# Designing a minibinder against a Rhodomicrobium FeoC domain protein

Our target was an HTH-type FeoC domain-containing transcriptional regulator from Rhodomicrobium, possibly one domain of the full protein. Its site combined the amino terminus, a serine-bearing loop and a hydrophobic helical surface bordered by basic residues.

The target sequence: MITLSELGRYLENRGQATLSEMSIHFGSSRDAVRGALDLMVSKGRVRKLPVSQAPCGCGCSASCECVEVFEWVGPKSGPTH

The starting 93-residue minibinder: SRRAIIAAFLSQVHDALPIALFNLAKEPKLTERTVARALIRDLRQIAREFSERYPGFSEKEALEMTRRFLERQLRLGKYSKRDEKVIRLVLNN

Structure prediction before any mutation:
């Protein structure tokens, strides 16, 4: 199950993570994880990395599309003075 | 800067609710009670973190703002029956 605080803390600590890694870590479906991440992207806390930065040579059909990477961009781990 | 702290806090509260509700929609084995318990923990965590980081921003004040937000959400009537049950369970805690 995913909550805002757990997802934010996870990404802040790791810097980057794939959708699959987060789905496994939280024990949640990819759809639930993606929904939460898309919301955080819209709020400017996370950014979705371009597919062109992901390895396209992983050897699977649709492998470039399956490698969704999200990056913590938040100076918003807390307001600064 | 106090206005920025309040805005940041309310932004997190406004996000915490739909993220919790995604679990209910996408994980069919989860119950409203289970999602509500997770949301309660999450909202209390957010309130505590803000109060610890910003001494002029009390946890009591933060939780009161959270309660008012949730009551407004129920009045808007834009939620499914399952989602409303989660919100009511949180308010009853």

Every complex here was modeled, so structures and binding outcomes alike were predictions rather than measurements.

1. Variant p.Ala20Gly/p.Asn23Ile/p.Glu27Ser showed a large loss in predicted affinity. Binder Asn23 had hydrogen-bonded to the backbone of target Ile2, and binder Glu27 to target Ser29. Isoleucine cannot make that side-chain bond, and glycine may have loosened the first helix, but no reliable complex emerged to confirm either explanation.

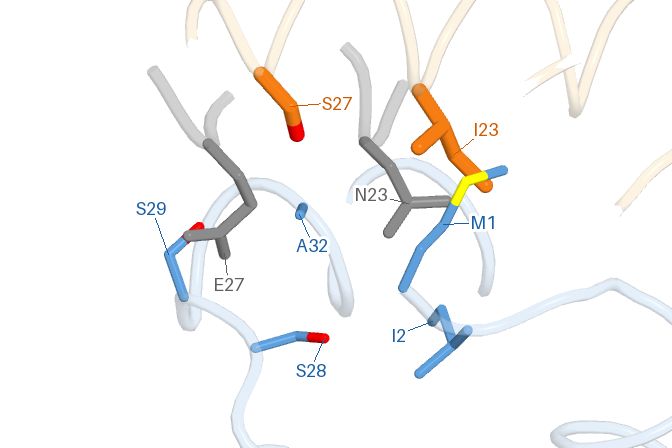
Changes p.Asn23Ile/p.Glu27Ser near target Ile2 and Ser29, with old side chains gray, new ones orange and target residues blue. Here and below, any dashes link polar atoms that lie close in one sampled model; a bond that most other predictions lack is treated as absent in the text.

2. Predicted affinity after p.Gln12Glu/p.Lys26Tyr improved, making this design the current lead. In the binder's first helix, Gln12 had only grazed target Leu4 and Arg45; glutamate rested against the leucine and formed a salt bridge with the arginine. Binder Tyr26 kept lysine's contacts with target Asp31 and Ala32. The charge pairing plausibly helped, although neither change was tested alone.

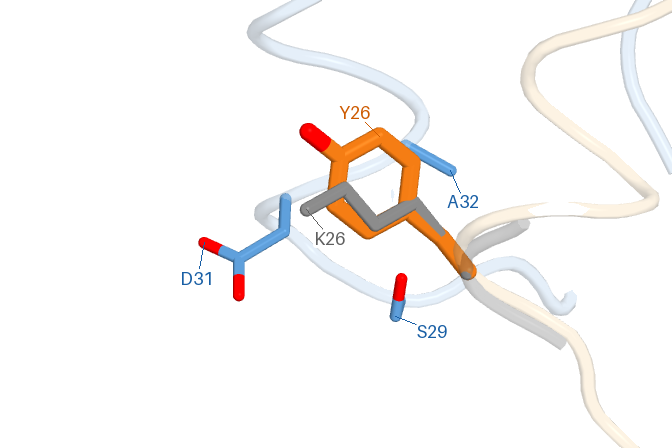
Change p.Lys26Tyr beside target Asp31 and Ala32.

3. Compared with the current lead, the binder carrying p.Phe22Tyr/p.Asp42Asn lost much of its predicted affinity, and its placement was uncertain. Binder Phe22 had covered target Gly35 and Ala36, an unpromising spot for a hydroxyl. Asp42, in the binder's second helix, had hydrogen-bonded to the backbone of target Leu4 and Ser5. They begin a helix, where exposed amides generally favor a negative charge, which asparagine lacks.

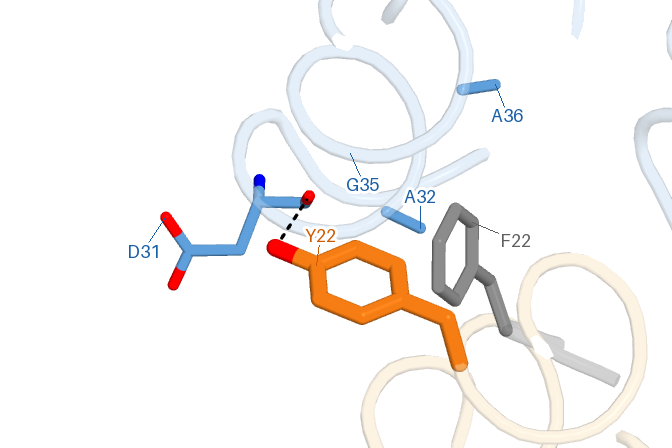
Change p.Phe22Tyr beside target Gly35 and Ala36.

4. Binding was modeled for p.Asp42Lys/p.Ile46Val, which hurt it severely and left no dependable complex. Lysine reversed the charge facing the start of that target helix, probably the greater disruption, since binder Ile46 had only brushed target Leu4 and Ser5.

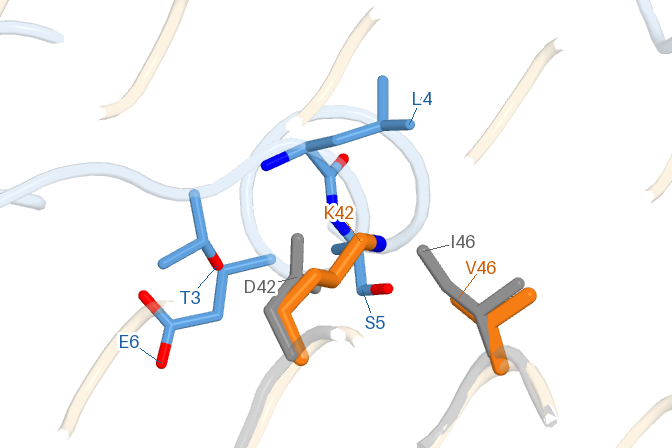
Changes p.Asp42Lys/p.Ile46Val, laid onto the earlier pose, near target Leu4 and Ser5.

5. Introducing p.Ala20Leu/p.Asn23Leu/p.Tyr54Phe greatly weakened predicted binding. Binder Tyr54 had lacked a steady contact, whereas replacing Asn23 removed the amide that bonded to target Ile2. Leucine at binder position 20 might also have crowded that area, though the model could not place this design convincingly.

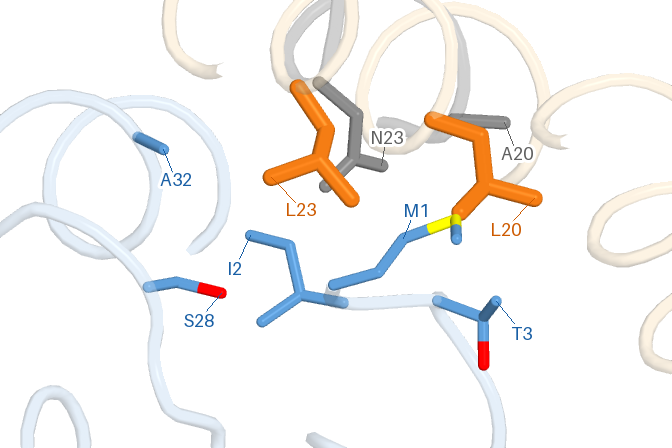
Changes p.Ala20Leu/p.Asn23Leu, laid onto the earlier pose, near target Met1 and Ile2.

6. Variant p.Lys29Gly/p.Leu30Phe/p.Asp42Glu showed a loss in computed affinity. In the binder's loop, position 29 still had no steady partner, and Phe30 touched target Met1 as leucine had. Binder Glu42 preserved aspartate's hydrogen bonds, while Glu12 lost contact with target Leu4. The longer acid or a looser loop may have cost something, but the contacts offered no clear explanation.

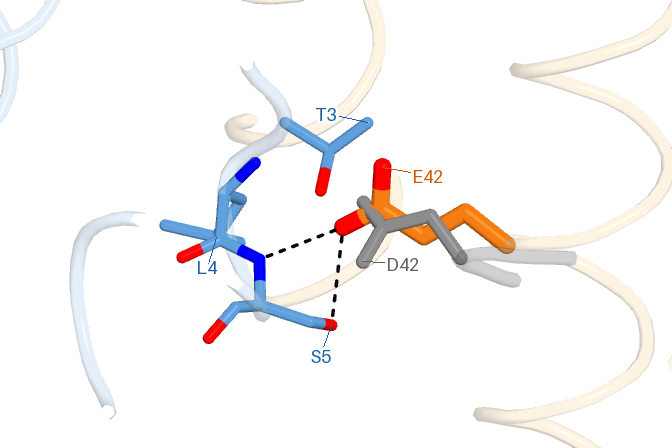
Change p.Asp42Glu beside target Thr3, Leu4 and Ser5.

7. Predicted affinity after p.Glu12Trp/p.Asp15Tyr was reduced. Binder Glu12 had paired with target Arg45, and binder Asp15 with target Lys43 and Arg45. Both new rings reached target Leu4, and tryptophan also met target Gly78 and Pro79. That packing apparently did not repay the lost salt bridges.

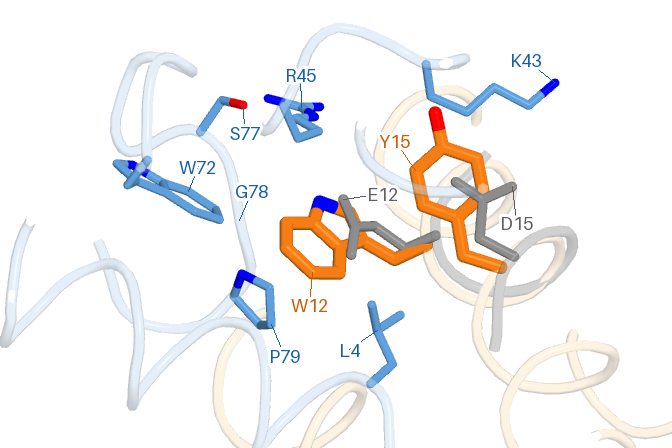
Changes p.Glu12Trp/p.Asp15Tyr among target Leu4, Lys43, Arg45 and Pro79.

8. Against the current lead, the design carrying p.Ala16Met/p.Tyr26His showed a steep loss of predicted affinity. Binder Ala16 had sat against target Leu4, where methionine may have been too bulky, and histidine offered target Asp31 and Ala32 a smaller ring. Without a trustworthy structure, both explanations remained tentative.

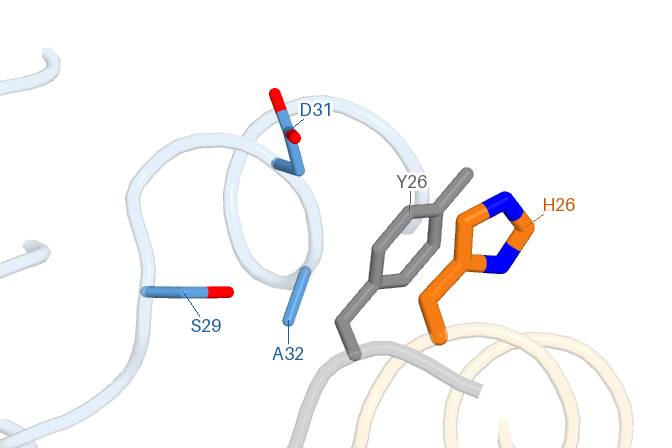
Change p.Tyr26His beside target Asp31 and Ala32.

9. Binding was computed for p.Phe22Ile/p.Asp83Thr, which helped it, and this design became the current lead. Binder Ile22 kept phenylalanine's contacts with target Gly35 and Ala36 and added Ala32, while binder Asn23 regained its packing against target Ile2. A branched hydrophobe may have fitted these small residues better. Position 83, in the binder's fourth helix, made no steady contact either way, but could have contributed indirectly.

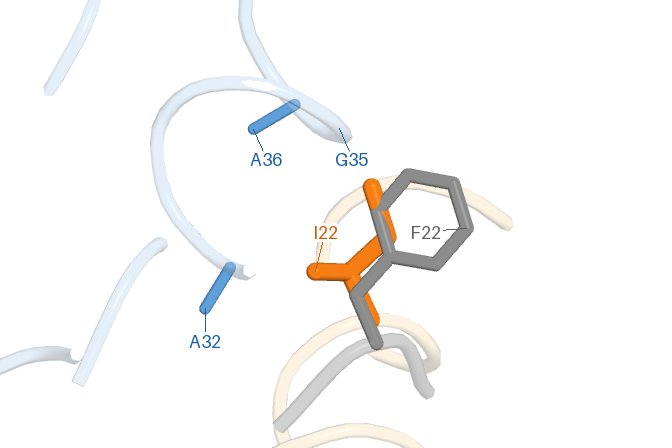
Change p.Phe22Ile beside target Ala32, Gly35 and Ala36.

10. Introducing p.Asp15Trp/p.Ala20Tyr sharply weakened predicted binding, leaving the arrangement unresolved. Tryptophan removed an acid that had paired with target Lys43 and Arg45. Tyrosine may also have needed more room than existed where binder Ala20 had skimmed target Ile2.

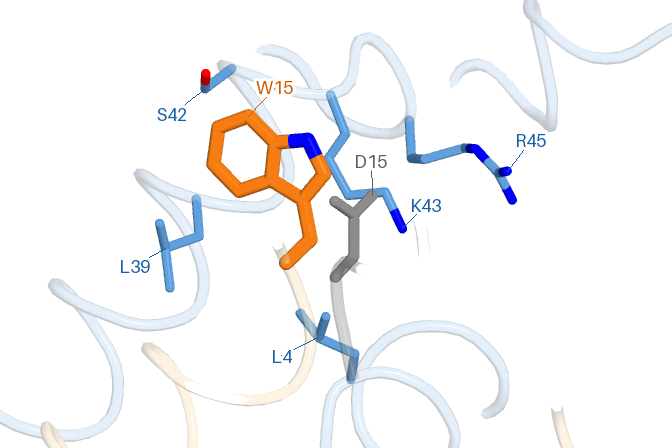
Change p.Asp15Trp near target Leu39, Lys43 and Arg45.

11. Variant p.Glu12Ile/p.Asn23Met showed a loss in expected affinity. Binder Ile12 gave up the salt bridge to target Arg45. Binder Met23 still touched target Met1 and Ile2 and added Ala32, but lacked asparagine's backbone hydrogen bond. Hydrophobic contact again seemed a poor substitute for polar pairing.

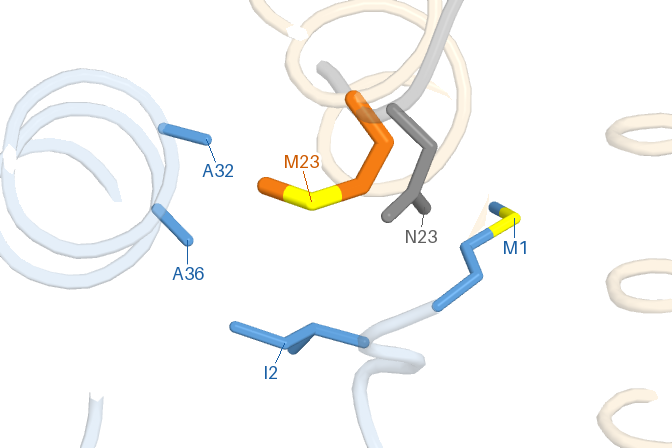
Change p.Asn23Met beside target Met1, Ile2 and Ala32.

12. Predicted affinity after p.Pro18Ile/p.Thr34Ile/p.Arg53Lys improved, and all three changes entered the current lead. Binder Ile18 lay against target Leu39, as proline had, and binder Asp15 now joined it. Binder Ile34 largely withdrew from target Met1 as binder Val35 made contact there, and binder Lys53 lost arginine's contact with target Ser77. Removing a proline may have steadied the first helix, though the contacts alone did not explain the gain.

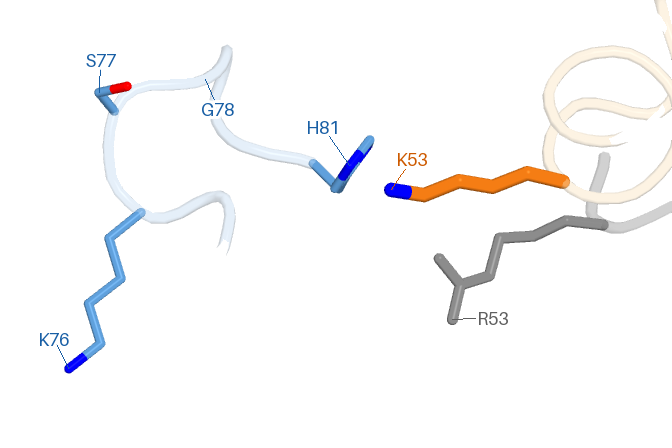
Change p.Arg53Lys near target Lys76, Ser77 and Gly78.

13. Relative to the current lead, the binder carrying p.Tyr26Lys/p.Asp42Asn showed a large loss of predicted affinity. Binder Lys26 retained contact with target Asp31 and Ala32 and added a backbone hydrogen bond to target Ser29. Binder Asn42, however, lost aspartate's whole hold on target Thr3, Leu4 and Ser5, suggesting that the charge mattered there.

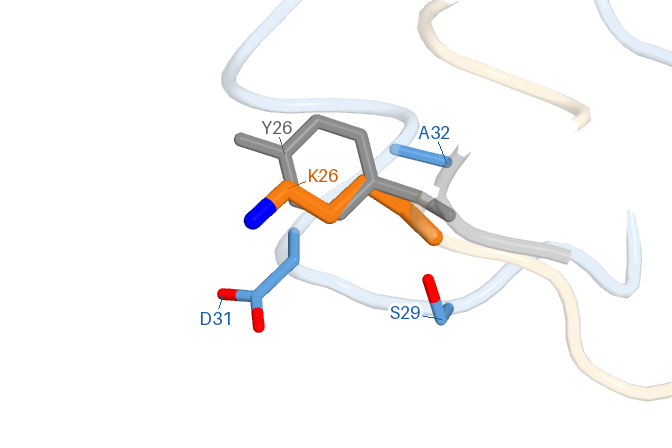
Change p.Tyr26Lys beside target Ser29, Asp31 and Ala32.

14. Binding was modeled for p.Ile22Gln/p.Asp42Thr/p.Ile46Arg, which hurt it badly. Glutamine replaced the hydrophobe covering target Ala32 and Gly35, while the other changes removed an acid and added a base near target Leu4 and Ser5. Any of these could have contributed; no credible complex distinguished them.

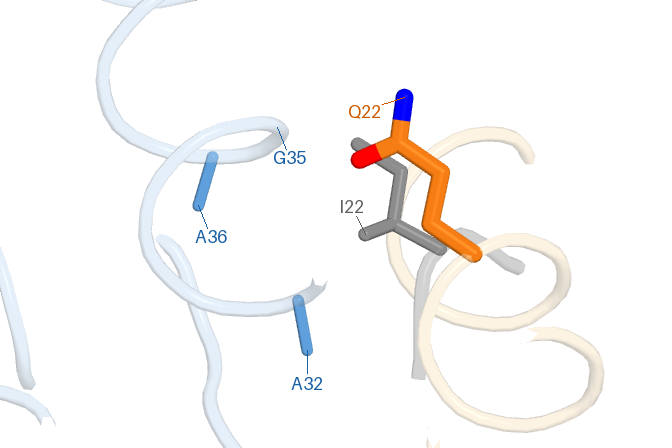
Change p.Ile22Gln beside target Ala32, Gly35 and Ala36.

15. Introducing p.Tyr26Met/p.Glu27Ser/p.Asp42His greatly weakened predicted binding, and the binder could not be reliably positioned. The changes removed the ring over target Asp31 and Ala32, the glutamate bonding to target Ser29, and the aspartate at the target helix's start, probably undermining several attachments together.

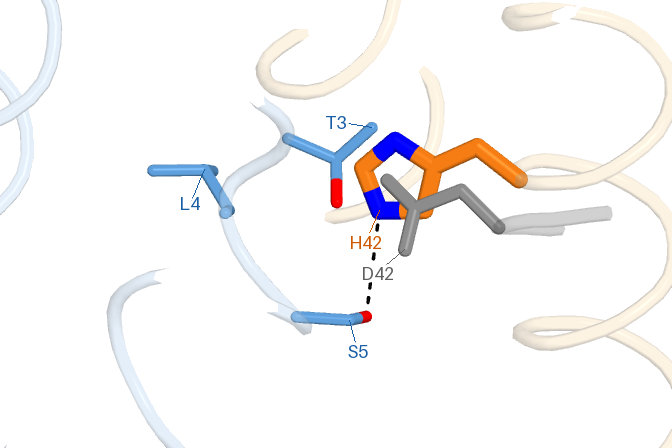
Change p.Asp42His beside target Thr3, Leu4 and Ser5.

16. Variant p.Ala16Trp/p.Ile22Lys showed a large loss in computed affinity. Where alanine had touched target Leu4, binder Trp16 also reached target Thr3, Ala36, Leu39 and Met40. But the binder shifted: its Lys22 found no steady partner, and its Ile18 left target Leu39. Tryptophan may have acted as a wedge, while lysine probably suited the nonpolar patch poorly.

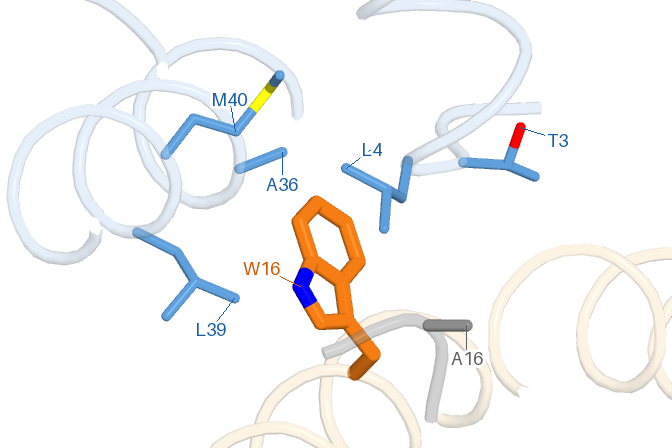
Change p.Ala16Trp among target Leu4, Ala36, Leu39 and Met40.

Design 12 was the best overall, with far better predicted binding than the start. It carried p.Gln12Glu/p.Pro18Ile/p.Phe22Ile/p.Lys26Tyr/p.Thr34Ile/p.Arg53Lys/p.Asp83Thr.

Its sequence: SRRAIIAAFLSEVHDALIIALINLAYEPKLTERIVARALIRDLRQIAREFSEKYPGFSEKEALEMTRRFLERQLRLGKYSKRTEKVIRLVLNN

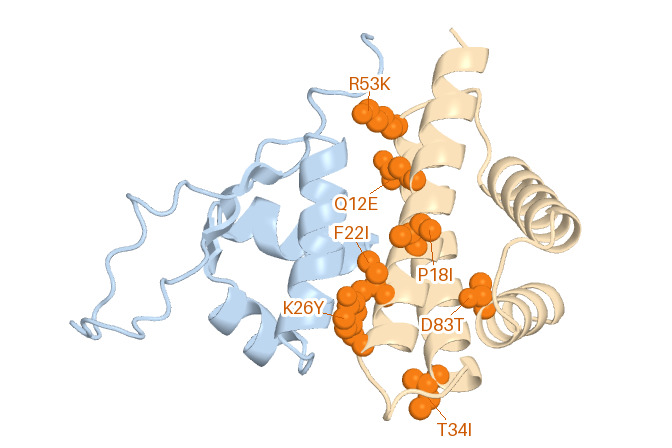
The final complex, with the target pale blue, the binder pale orange and side chains differing from the start as orange spheres.

So what did this target want? The predictions favored a hydrophobic center on the binder's first helix: small Ala16 against target Leu4, Ile18 and Ile19 against target Leu39, and Ile22 over target Ala32 and Gly35, with binder Tyr26 alongside. Around it they favored specific polar partners: binder acids at 12 and 15 for target Arg45 and Lys43, Asn23 for the backbone of target Ile2, Glu27 for target Ser29, and Asp42 for target Leu4 and Ser5.

They disfavored designs that replaced binder Asp42, even with glutamate, traded those polar partners for hydrophobes, enlarged binder positions 16 or 20, or put polar groups at 22. Because the changes always came in groups, each single-position preference remained an inference.